Reshaping an antibody interface against an HPt domain-containing protein

A glutamate near the start of a helix, with acidic neighbors on one side and a hydrophobic patch on the other, marked the site where an antibody Fv was modeled on its target, an HPt domain-containing protein. All structures, and all verdicts on whether binding rose, fell or held, were computed rather than measured.

Target: MSKGYSLKNVNELSGGDDEFVAVLVQTFLEEIPPDLDSMVQAVDSDNPQMAYQYAHKMKPNLQLFDIDLLTQIKQVEAWSKNNKAKEQIKPVLNDIVAAVNNAIEHLKEDFA

Starting antibody: VH: EVQLVQSGAEVKKPGSSVKVSCKASGGTFNKYGVSWVRQAPGQGLEWMGGIFPLIDYTNYAQKFQGRVTITADESTSTAYMELSSLRSEDTAVYYCARKLRDEDNPNSVYVSWGQGTLVTVSS VL: NFMLTQPHSVSESPGKTVTISCTRSSGSIGKYGVYWYQQRPGSAPTTVIYRNTNRPSGVPDRFSGSIDSSSNSASLTISGLKTEDEADYYCQSLGKLGVHWVFGGGTKLTVL

Co-folded model of the target and the binder:
Amino acid sequence: MSKGYSLKNVNELSGGDDEFVAVLVQTFLEEIPPDLDSMVQAVDSDNPQMAYQYAHKMKPNLQLFDIDLLTQIKQVEAWSKNNKAKEQIKPVLNDIVAAVNNAIEHLKEDFA
Amino acid sequence: EVQLVQSGAEVKKPGSSVKVSCKASGGTFNKYGVSWVRQAPGQGLEWMGGIFPLIDYTNYAQKFQGRVTITADESTSTAYMELSSLRSEDTAVYYCARKLRDEDNPNSVYVSWGQGTLVTVSS
Amino acid sequence: NFMLTQPHSVSESPGKTVTISCTRSSGSIGKYGVYWYQQRPGSAPTTVIYRNTNRPSGVPDRFSGSIDSSSNSASLTISGLKTEDEADYYCQSLGKLGVHWVFGGGTKLTVL
């Protein structure tokens, strides 16, 4: 069953330390949900500068948890720079939200 | 052969502060956490807090929140624990404890302990 | 908030086997790893078991750790008891959000 994340990069950083892994998971669960919500709100409000800022901010944590969204995050960043209609980015945004929420749900089951 | 060497015993007056050091040899200092644990005479082990220097993350036990400060200096591979507003009940042996990589299980770590530092608080 | 409960003392004869229990009051006992420490009088603690069942290099194989999910407890078992095993033994696990250390009250092992 797909958990939507892996601990590969987390374990490399932490040396497999249970406590350090827990701190990294805690930081993810505290920071990613509000950043995701802010990115979505920025798109809905036609605020490309803020959408870019939050998309860019989430990248390190998404990569750390091996969540394969780099292409989609870059599409949000490009949308924010290229004056495109928000309807063009909404399908990508929905994919990001679904994948992140799936990872959050499984991380909560596995750690919280 | 990683070793944790702590600073020497101290005698303090009530109301003062103490800062105990814990120097690590070997390995990557900032990669693993350092915790501080104390033991009053005849009593059990009590966790005070810890630091993960790589991400500059500290966490303190609620009992010590506001009185304890834990820091690390990567250039000297040394962690510090400072306890303020000392009372007689703070008389204890203070230990640092650090996570170390298990050579037989390279994606796992275990806890190694410093030798302890006796802090005596008396008037 | 949770507690780890250990018996205050246990005793057994040389050559025999002793088991020291560590019962967790809430949350799953083995989720974040259970650690066991030995402390001889006047000495710093040393780790004898980490992450439920693992022994650090140099710890004799007569020391073993186990988890019993049905009783929500961990156990340290010492077989072939030697007089040098006489010490205090502490269990430890992670608590709130996986980042808070909680110790059991300790068990004094007497080897008669």

Antibody residues are labeled VH or VL and numbered sequentially along each chain, while unlabeled residues belong to the target. Each variant was compared with the baseline, the best design up to that point.

The first variant combined VH F52I and VL Y35V. VH Phe52 lay against Glu19, Phe20 and Val23, while VL Tyr35 grazed Asp18. The modeled complex suggested unchanged binding, so the baseline stayed. VH Ile52 kept only Phe20, and VL Val35 made no lasting contact. New packing by VH Tyr32 on Ser14 and Gly15, and by VH Ile55 on Val23, may have compensated.

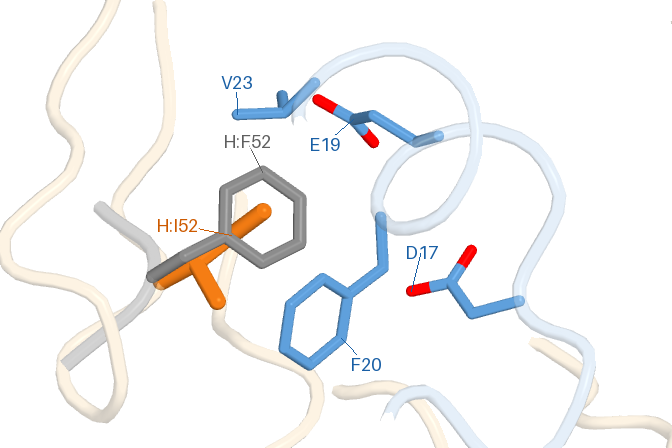
VH F52I is shown near Glu19, Phe20 and Val23, with the old side chain gray, the new one orange and target residues blue. Here and below, any dashes link polar atoms that lie close in one sampled model; the discussion ignores those that don't recur across predictions.

Next came VH K31R with VL V99I. VH Lys31 brushed Glu12, Leu13 and Phe20, and VL Val99 rested on Ala22 and Val23. This variant was a worse predicted binder than the baseline and was dropped. It could not be placed reliably on the target, so contacts offered no explanation.

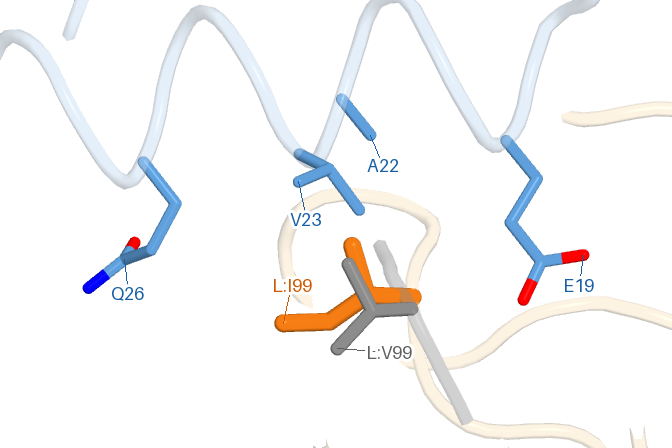
VL V99I is shown with Glu19, Ala22, Val23 and Gln26.

VH Y32H and VH Y57T replaced a tyrosine skimming Ser14 and Gly15 and another lying against Val23. According to the prediction, the variant bound much like the baseline, which was retained. VH His32 grazed Ser14 and Asp17, VH Thr57 still met Val23, and VH Asn59 gained a hydrogen bond to Gln26. An aromatic ring therefore seemed dispensable at VH position 57.

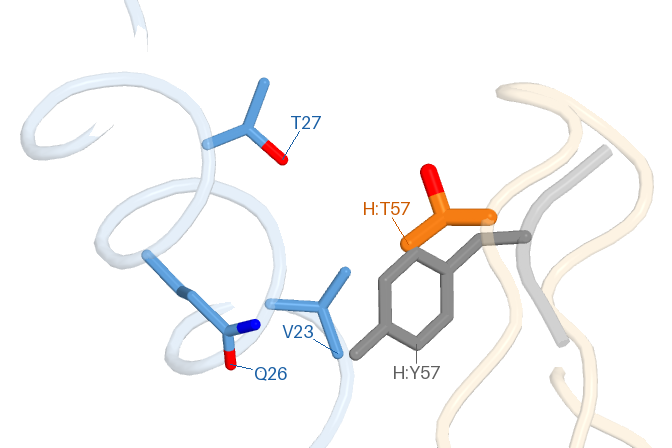
VH Y57T is shown with Val23, Gln26 and Thr27.

VL Y32F and VL Y35F each removed a hydroxyl. VL Tyr32 had packed against Phe111 and hydrogen-bonded to its backbone, while VL Tyr35 lightly touched Asp18. The computed consequence was weaker binding, and both substitutions were discarded. Phenylalanine's side chain cannot make that hydrogen bond, but without a reliable placement this explanation remained tentative.

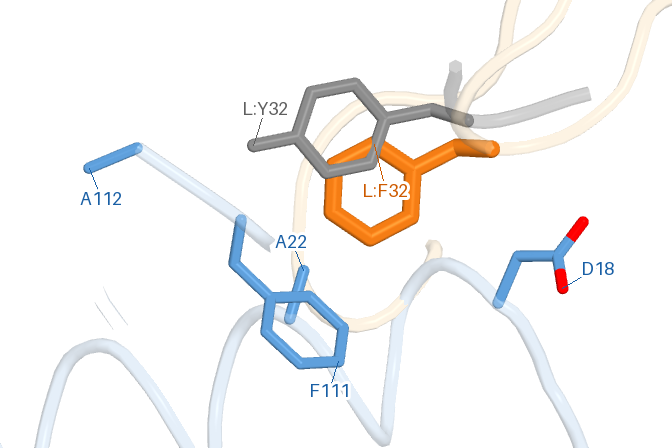
VL Y32F is overlaid on the earlier design's pose near Ala22 and Phe111.

VH K99G was paired with VL V99I. VH Lys99, in CDR-H3, formed salt bridges with Asp17 and Glu19, and VL Val99 covered Ala22 and Val23. Modeling suggested about equal binding, leaving the baseline in place. VH Gly99 had no stable contact, and the antibody adopted a different pose, with VL Ile99 grazing Pro60. The tie thus said little about the lysine's value in the original pose.

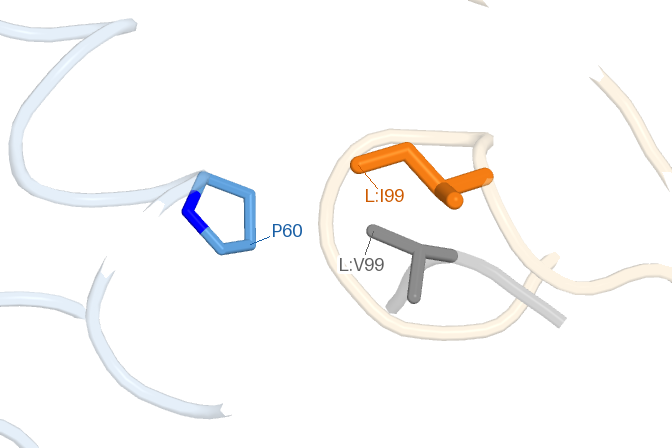
VL V99I is shown near Pro60, with the old binder overlaid on the new pose.

VL R51K and VL G98P changed an arginine salt-bridged to Asp18 and a CDR-L3 glycine that skimmed Glu19 and Ala22. The variant was a far better predicted binder and became the baseline. VL Lys51 hydrogen-bonded to the Gly16 backbone, and VH Lys99 picked up a salt bridge to Asp18. VL Pro98 only brushed Gln26, but the neighboring VL Val99 backbone gained a hydrogen bond to that residue. Proline restricts backbone motion and may have steadied the loop, although this variant did not separate the two substitutions.

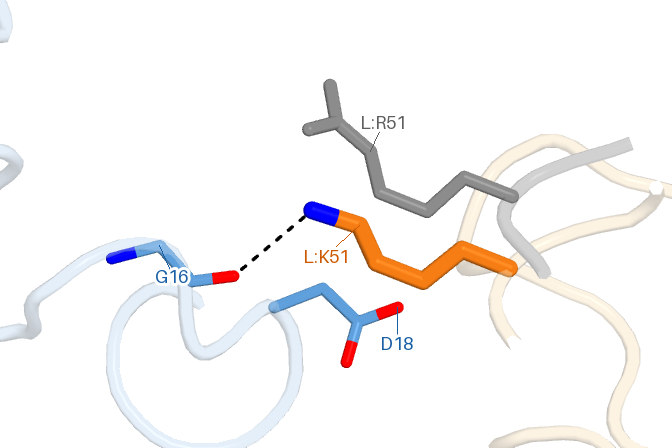
VL R51K is shown with Gly16 and Asp18.

VL L94Y and VL V99I enlarged a leucine touching Glu19 and the valine now against Ala22, Val23 and Gln26. According to the prediction, the variant bound worse, and it was set aside. VL Tyr94 still met Glu19. VL Ile99 kept the backbone bond but packed against Glu19 and Ala22, and VH Lys99 lost its bridge to Asp18. The added bulk may have disturbed the fit around the acidic residues.

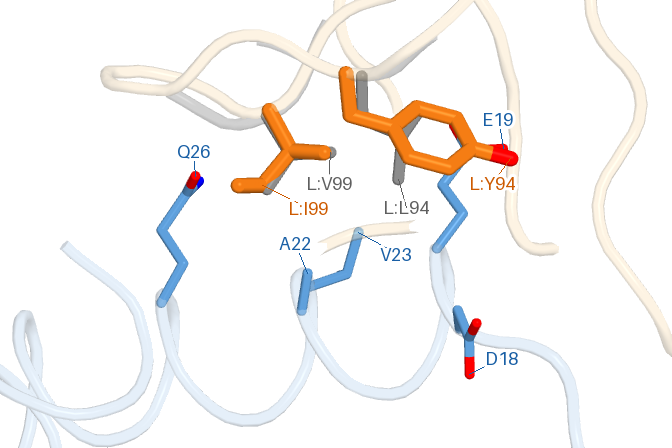
VL L94Y and VL V99I are shown with Asp18, Glu19, Ala22, Val23 and Gln26.

VH Y57R came with VL Y32S. In the baseline, VH Tyr57 touched Val23 and hydrogen-bonded to Gln26, while VL Tyr32 engaged Ala22 and Phe111. The computed consequence was improved binding, and both substitutions were carried forward. VH Arg57 kept Val23 and formed a salt bridge with Glu30, and VH Asn59 bonded to Gln26. VL Ser32 made no lasting contact, and the bridge from VH Lys99 to Asp18 was lost. Arginine's long stem and charged tip plausibly suited a hydrophobic patch bordered by glutamates, though its contribution was not isolated.

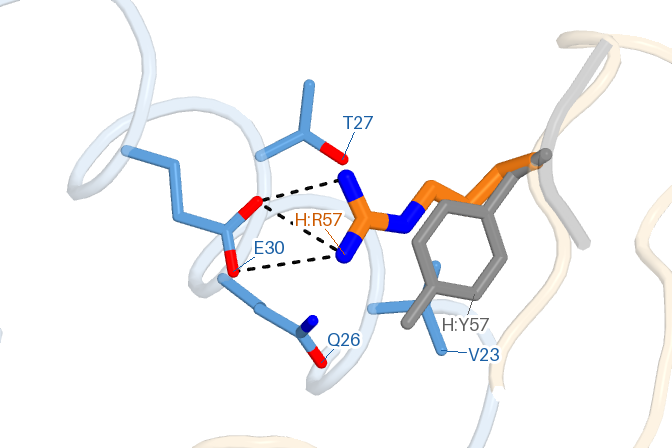
VH Y57R is shown with Val23, Gln26, Thr27 and Glu30.

VH Y32N and VH F52H replaced a tyrosine then resting on Asp17 and the phenylalanine against Glu19, Phe20 and Val23. The modeled complex suggested tighter binding, making this the baseline. VH Asn32 had no stable contact, while VH His52 packed against Glu19 and Val23 and hydrogen-bonded to Glu19. Nearby packing shifted too, with VH Ile55 gaining Val23, VL Leu97 gaining Phe111, and VL Val99 trading Gln26 for Glu19. A ring able to donate a hydrogen bond may have suited the carboxylate better, but either substitution could have helped.

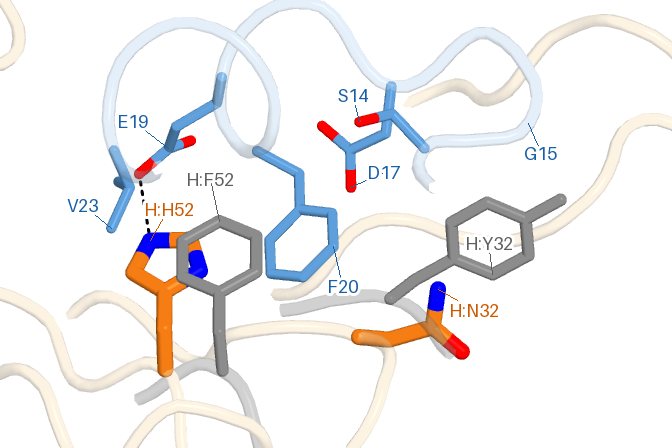
VH F52H and VH Y32N are shown with Asp17, Glu19, Phe20 and Val23.

VH P106G accompanied VL V99I. VH Pro106 had no persistent target contact, and VL Val99 lay against Glu19, Ala22 and Val23. The variant was a poorer predicted binder and was not kept. Contacts at both positions were unchanged and did not explain the result, though glycine might have loosened CDR-H3.

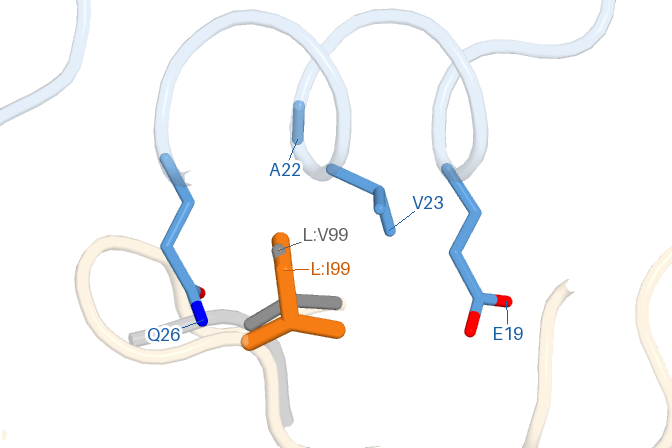
VL V99I is shown beside Glu19, Ala22, Val23 and Gln26.

VL G33N and VL L97M altered a glycine grazing Asp18 and a leucine against Gln26, Leu29 and Phe111. According to the prediction, binding was about the same, so the baseline stood. VL Asn33 hydrogen-bonded to Asp18, whereas VL Met97 kept Gln26 and Leu29 but lost Phe111. Gain and loss may have canceled.

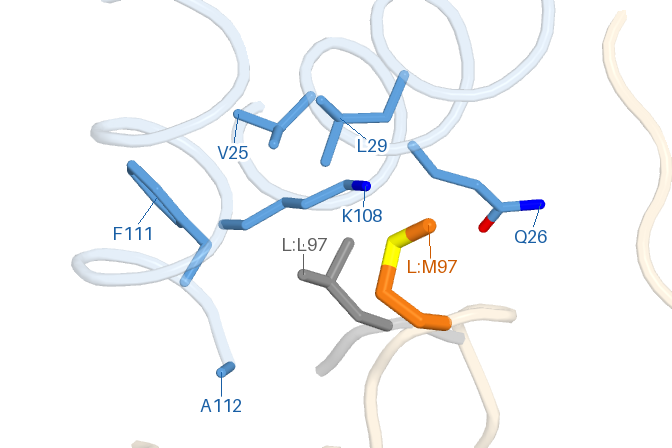
VL L97M is shown with Gln26, Leu29 and Phe111.

VH V109L and VL L97T changed a valine resting on Asp17 and that same leucine against Gln26, Leu29 and Phe111. Computed binding worsened, and neither substitution was retained. VH Leu109 touched Gly16 and Asp17, but VL Thr97 made no lasting contact, and VH His52 lost its hydrogen bond to Glu19. Threonine was probably too short and polar for a surface that leucine and methionine could reach.

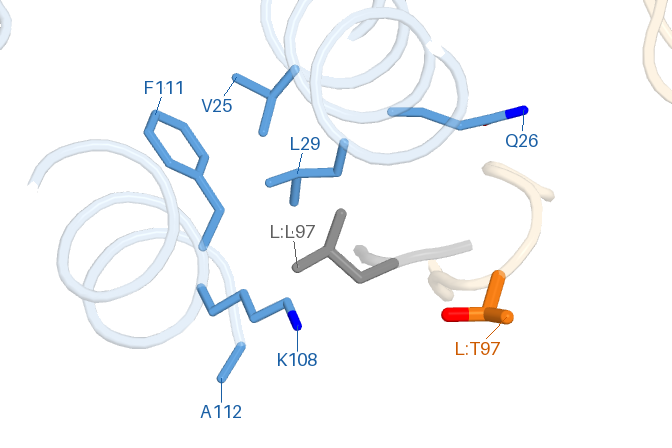
VL L97T is shown with Gln26, Leu29 and Phe111.

VH L100V was combined with the reversion VL K51R. VH Leu100 had no stable contact, and VL Lys51 bonded to the Gly16 backbone. The modeled complex suggested no real change in binding, and the baseline remained. VH Val100 stayed uninvolved, VL Arg51 only brushed Gly16 and Asp18, and VH Lys99 gained packing against Glu19. This tolerance hinted that VL G98P mattered more in the earlier pair, although the surrounding sequence had since changed.

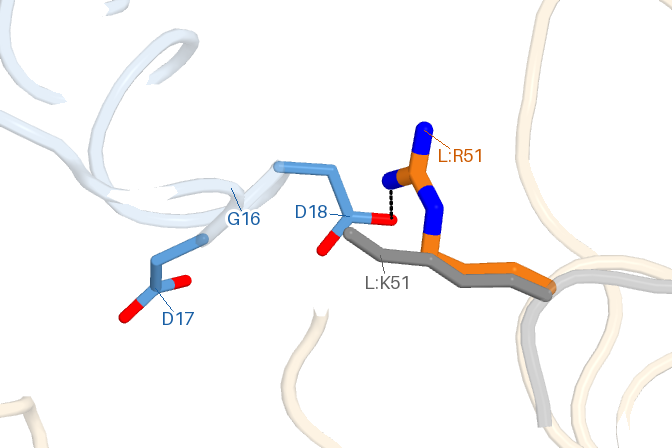
VL K51R is shown with Gly16, Asp17 and Asp18.

VH R57S was tried with VH V109Q. By then VH Arg57 touched Val23, hydrogen-bonded to Thr27 and bridged to Glu30 and Glu31, while VH Val109 rested on Asp17. The variant was a worse predicted binder and was dropped. VH Ser57 merely grazed Val23. VH Gln109 kept Asp17, but VH Lys99 lost its bridge there, and VH Arg101 lost its bond to the Gly15 backbone. Losing these polar interactions was the likely cost.

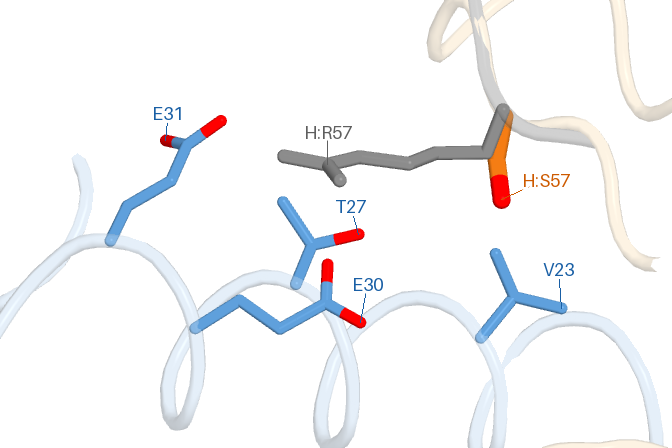
VH R57S is shown with Val23, Thr27, Glu30 and Glu31.

VH H52L and VH I55G replaced the histidine bonded to Glu19 and an isoleucine covering Phe20, Val23 and Leu24. According to the prediction, the variant bound far worse, and it was rejected. VH Leu52 kept only Val23, and VH Gly55 had no stable contact. Despite new packing by VH Pro53 and VL Tyr35, VH Arg57 lost Val23, VH Asn59 lost Gln26 and VL Trp101 lost its packing against Glu19. Removing a hydrogen bond and hydrophobic cover together probably unsettled CDR-H2 and its neighbors.

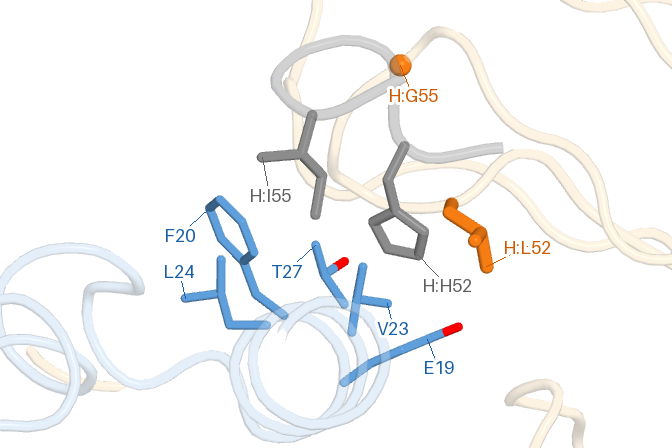
VH H52L and VH I55G are shown with Glu19, Phe20, Val23 and Leu24.

The best design overall carried VH Y32N, F52H and Y57R together with VL Y32S, R51K and G98P. It was predicted to bind far better than the starting antibody, with a confidently modeled interface.

Final antibody: VH: EVQLVQSGAEVKKPGSSVKVSCKASGGTFNKNGVSWVRQAPGQGLEWMGGIHPLIDRTNYAQKFQGRVTITADESTSTAYMELSSLRSEDTAVYYCARKLRDEDNPNSVYVSWGQGTLVTVSS VL: NFMLTQPHSVSESPGKTVTISCTRSSGSIGKSGVYWYQQRPGSAPTTVIYKNTNRPSGVPDRFSGSIDSSSNSASLTISGLKTEDEADYYCQSLGKLPVHWVFGGGTKLTVL

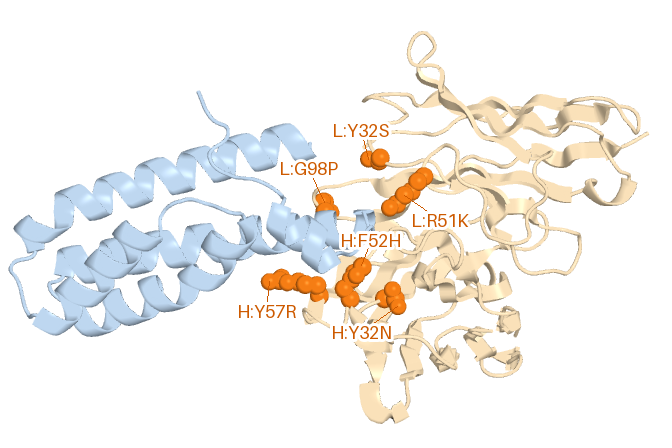
The whole final complex is shown with the target pale blue, the antibody pale orange and side chains that differ from the start as orange spheres.

The predictions favored positive charge at both acidic ends of the site. In the final model, VH Lys99 bridged to Asp17, Asp18 and Glu19, and VH Arg57 to Glu30 and Glu31. Glu19 was further held by rings that donate hydrogen bonds, VH His52 and VL Trp101. The favored design covered Phe20, Ala22, Val23 and Leu24 with aliphatic side chains at VH Leu54, VH Ile55 and VL Val99, and reached Leu29 and Phe111 with VL Leu97. Gln26 took hydrogen bonds from VH Asn59 and from the backbone beside VL Pro98.

The predictions disfavored variants with glycine at VH 55 plus leucine at VH 52, serine at VH 57, threonine at VL 97, or extra bulk at VL 94 and VL 99. Because substitutions always came in pairs, these preferences remained inferences about the individual positions.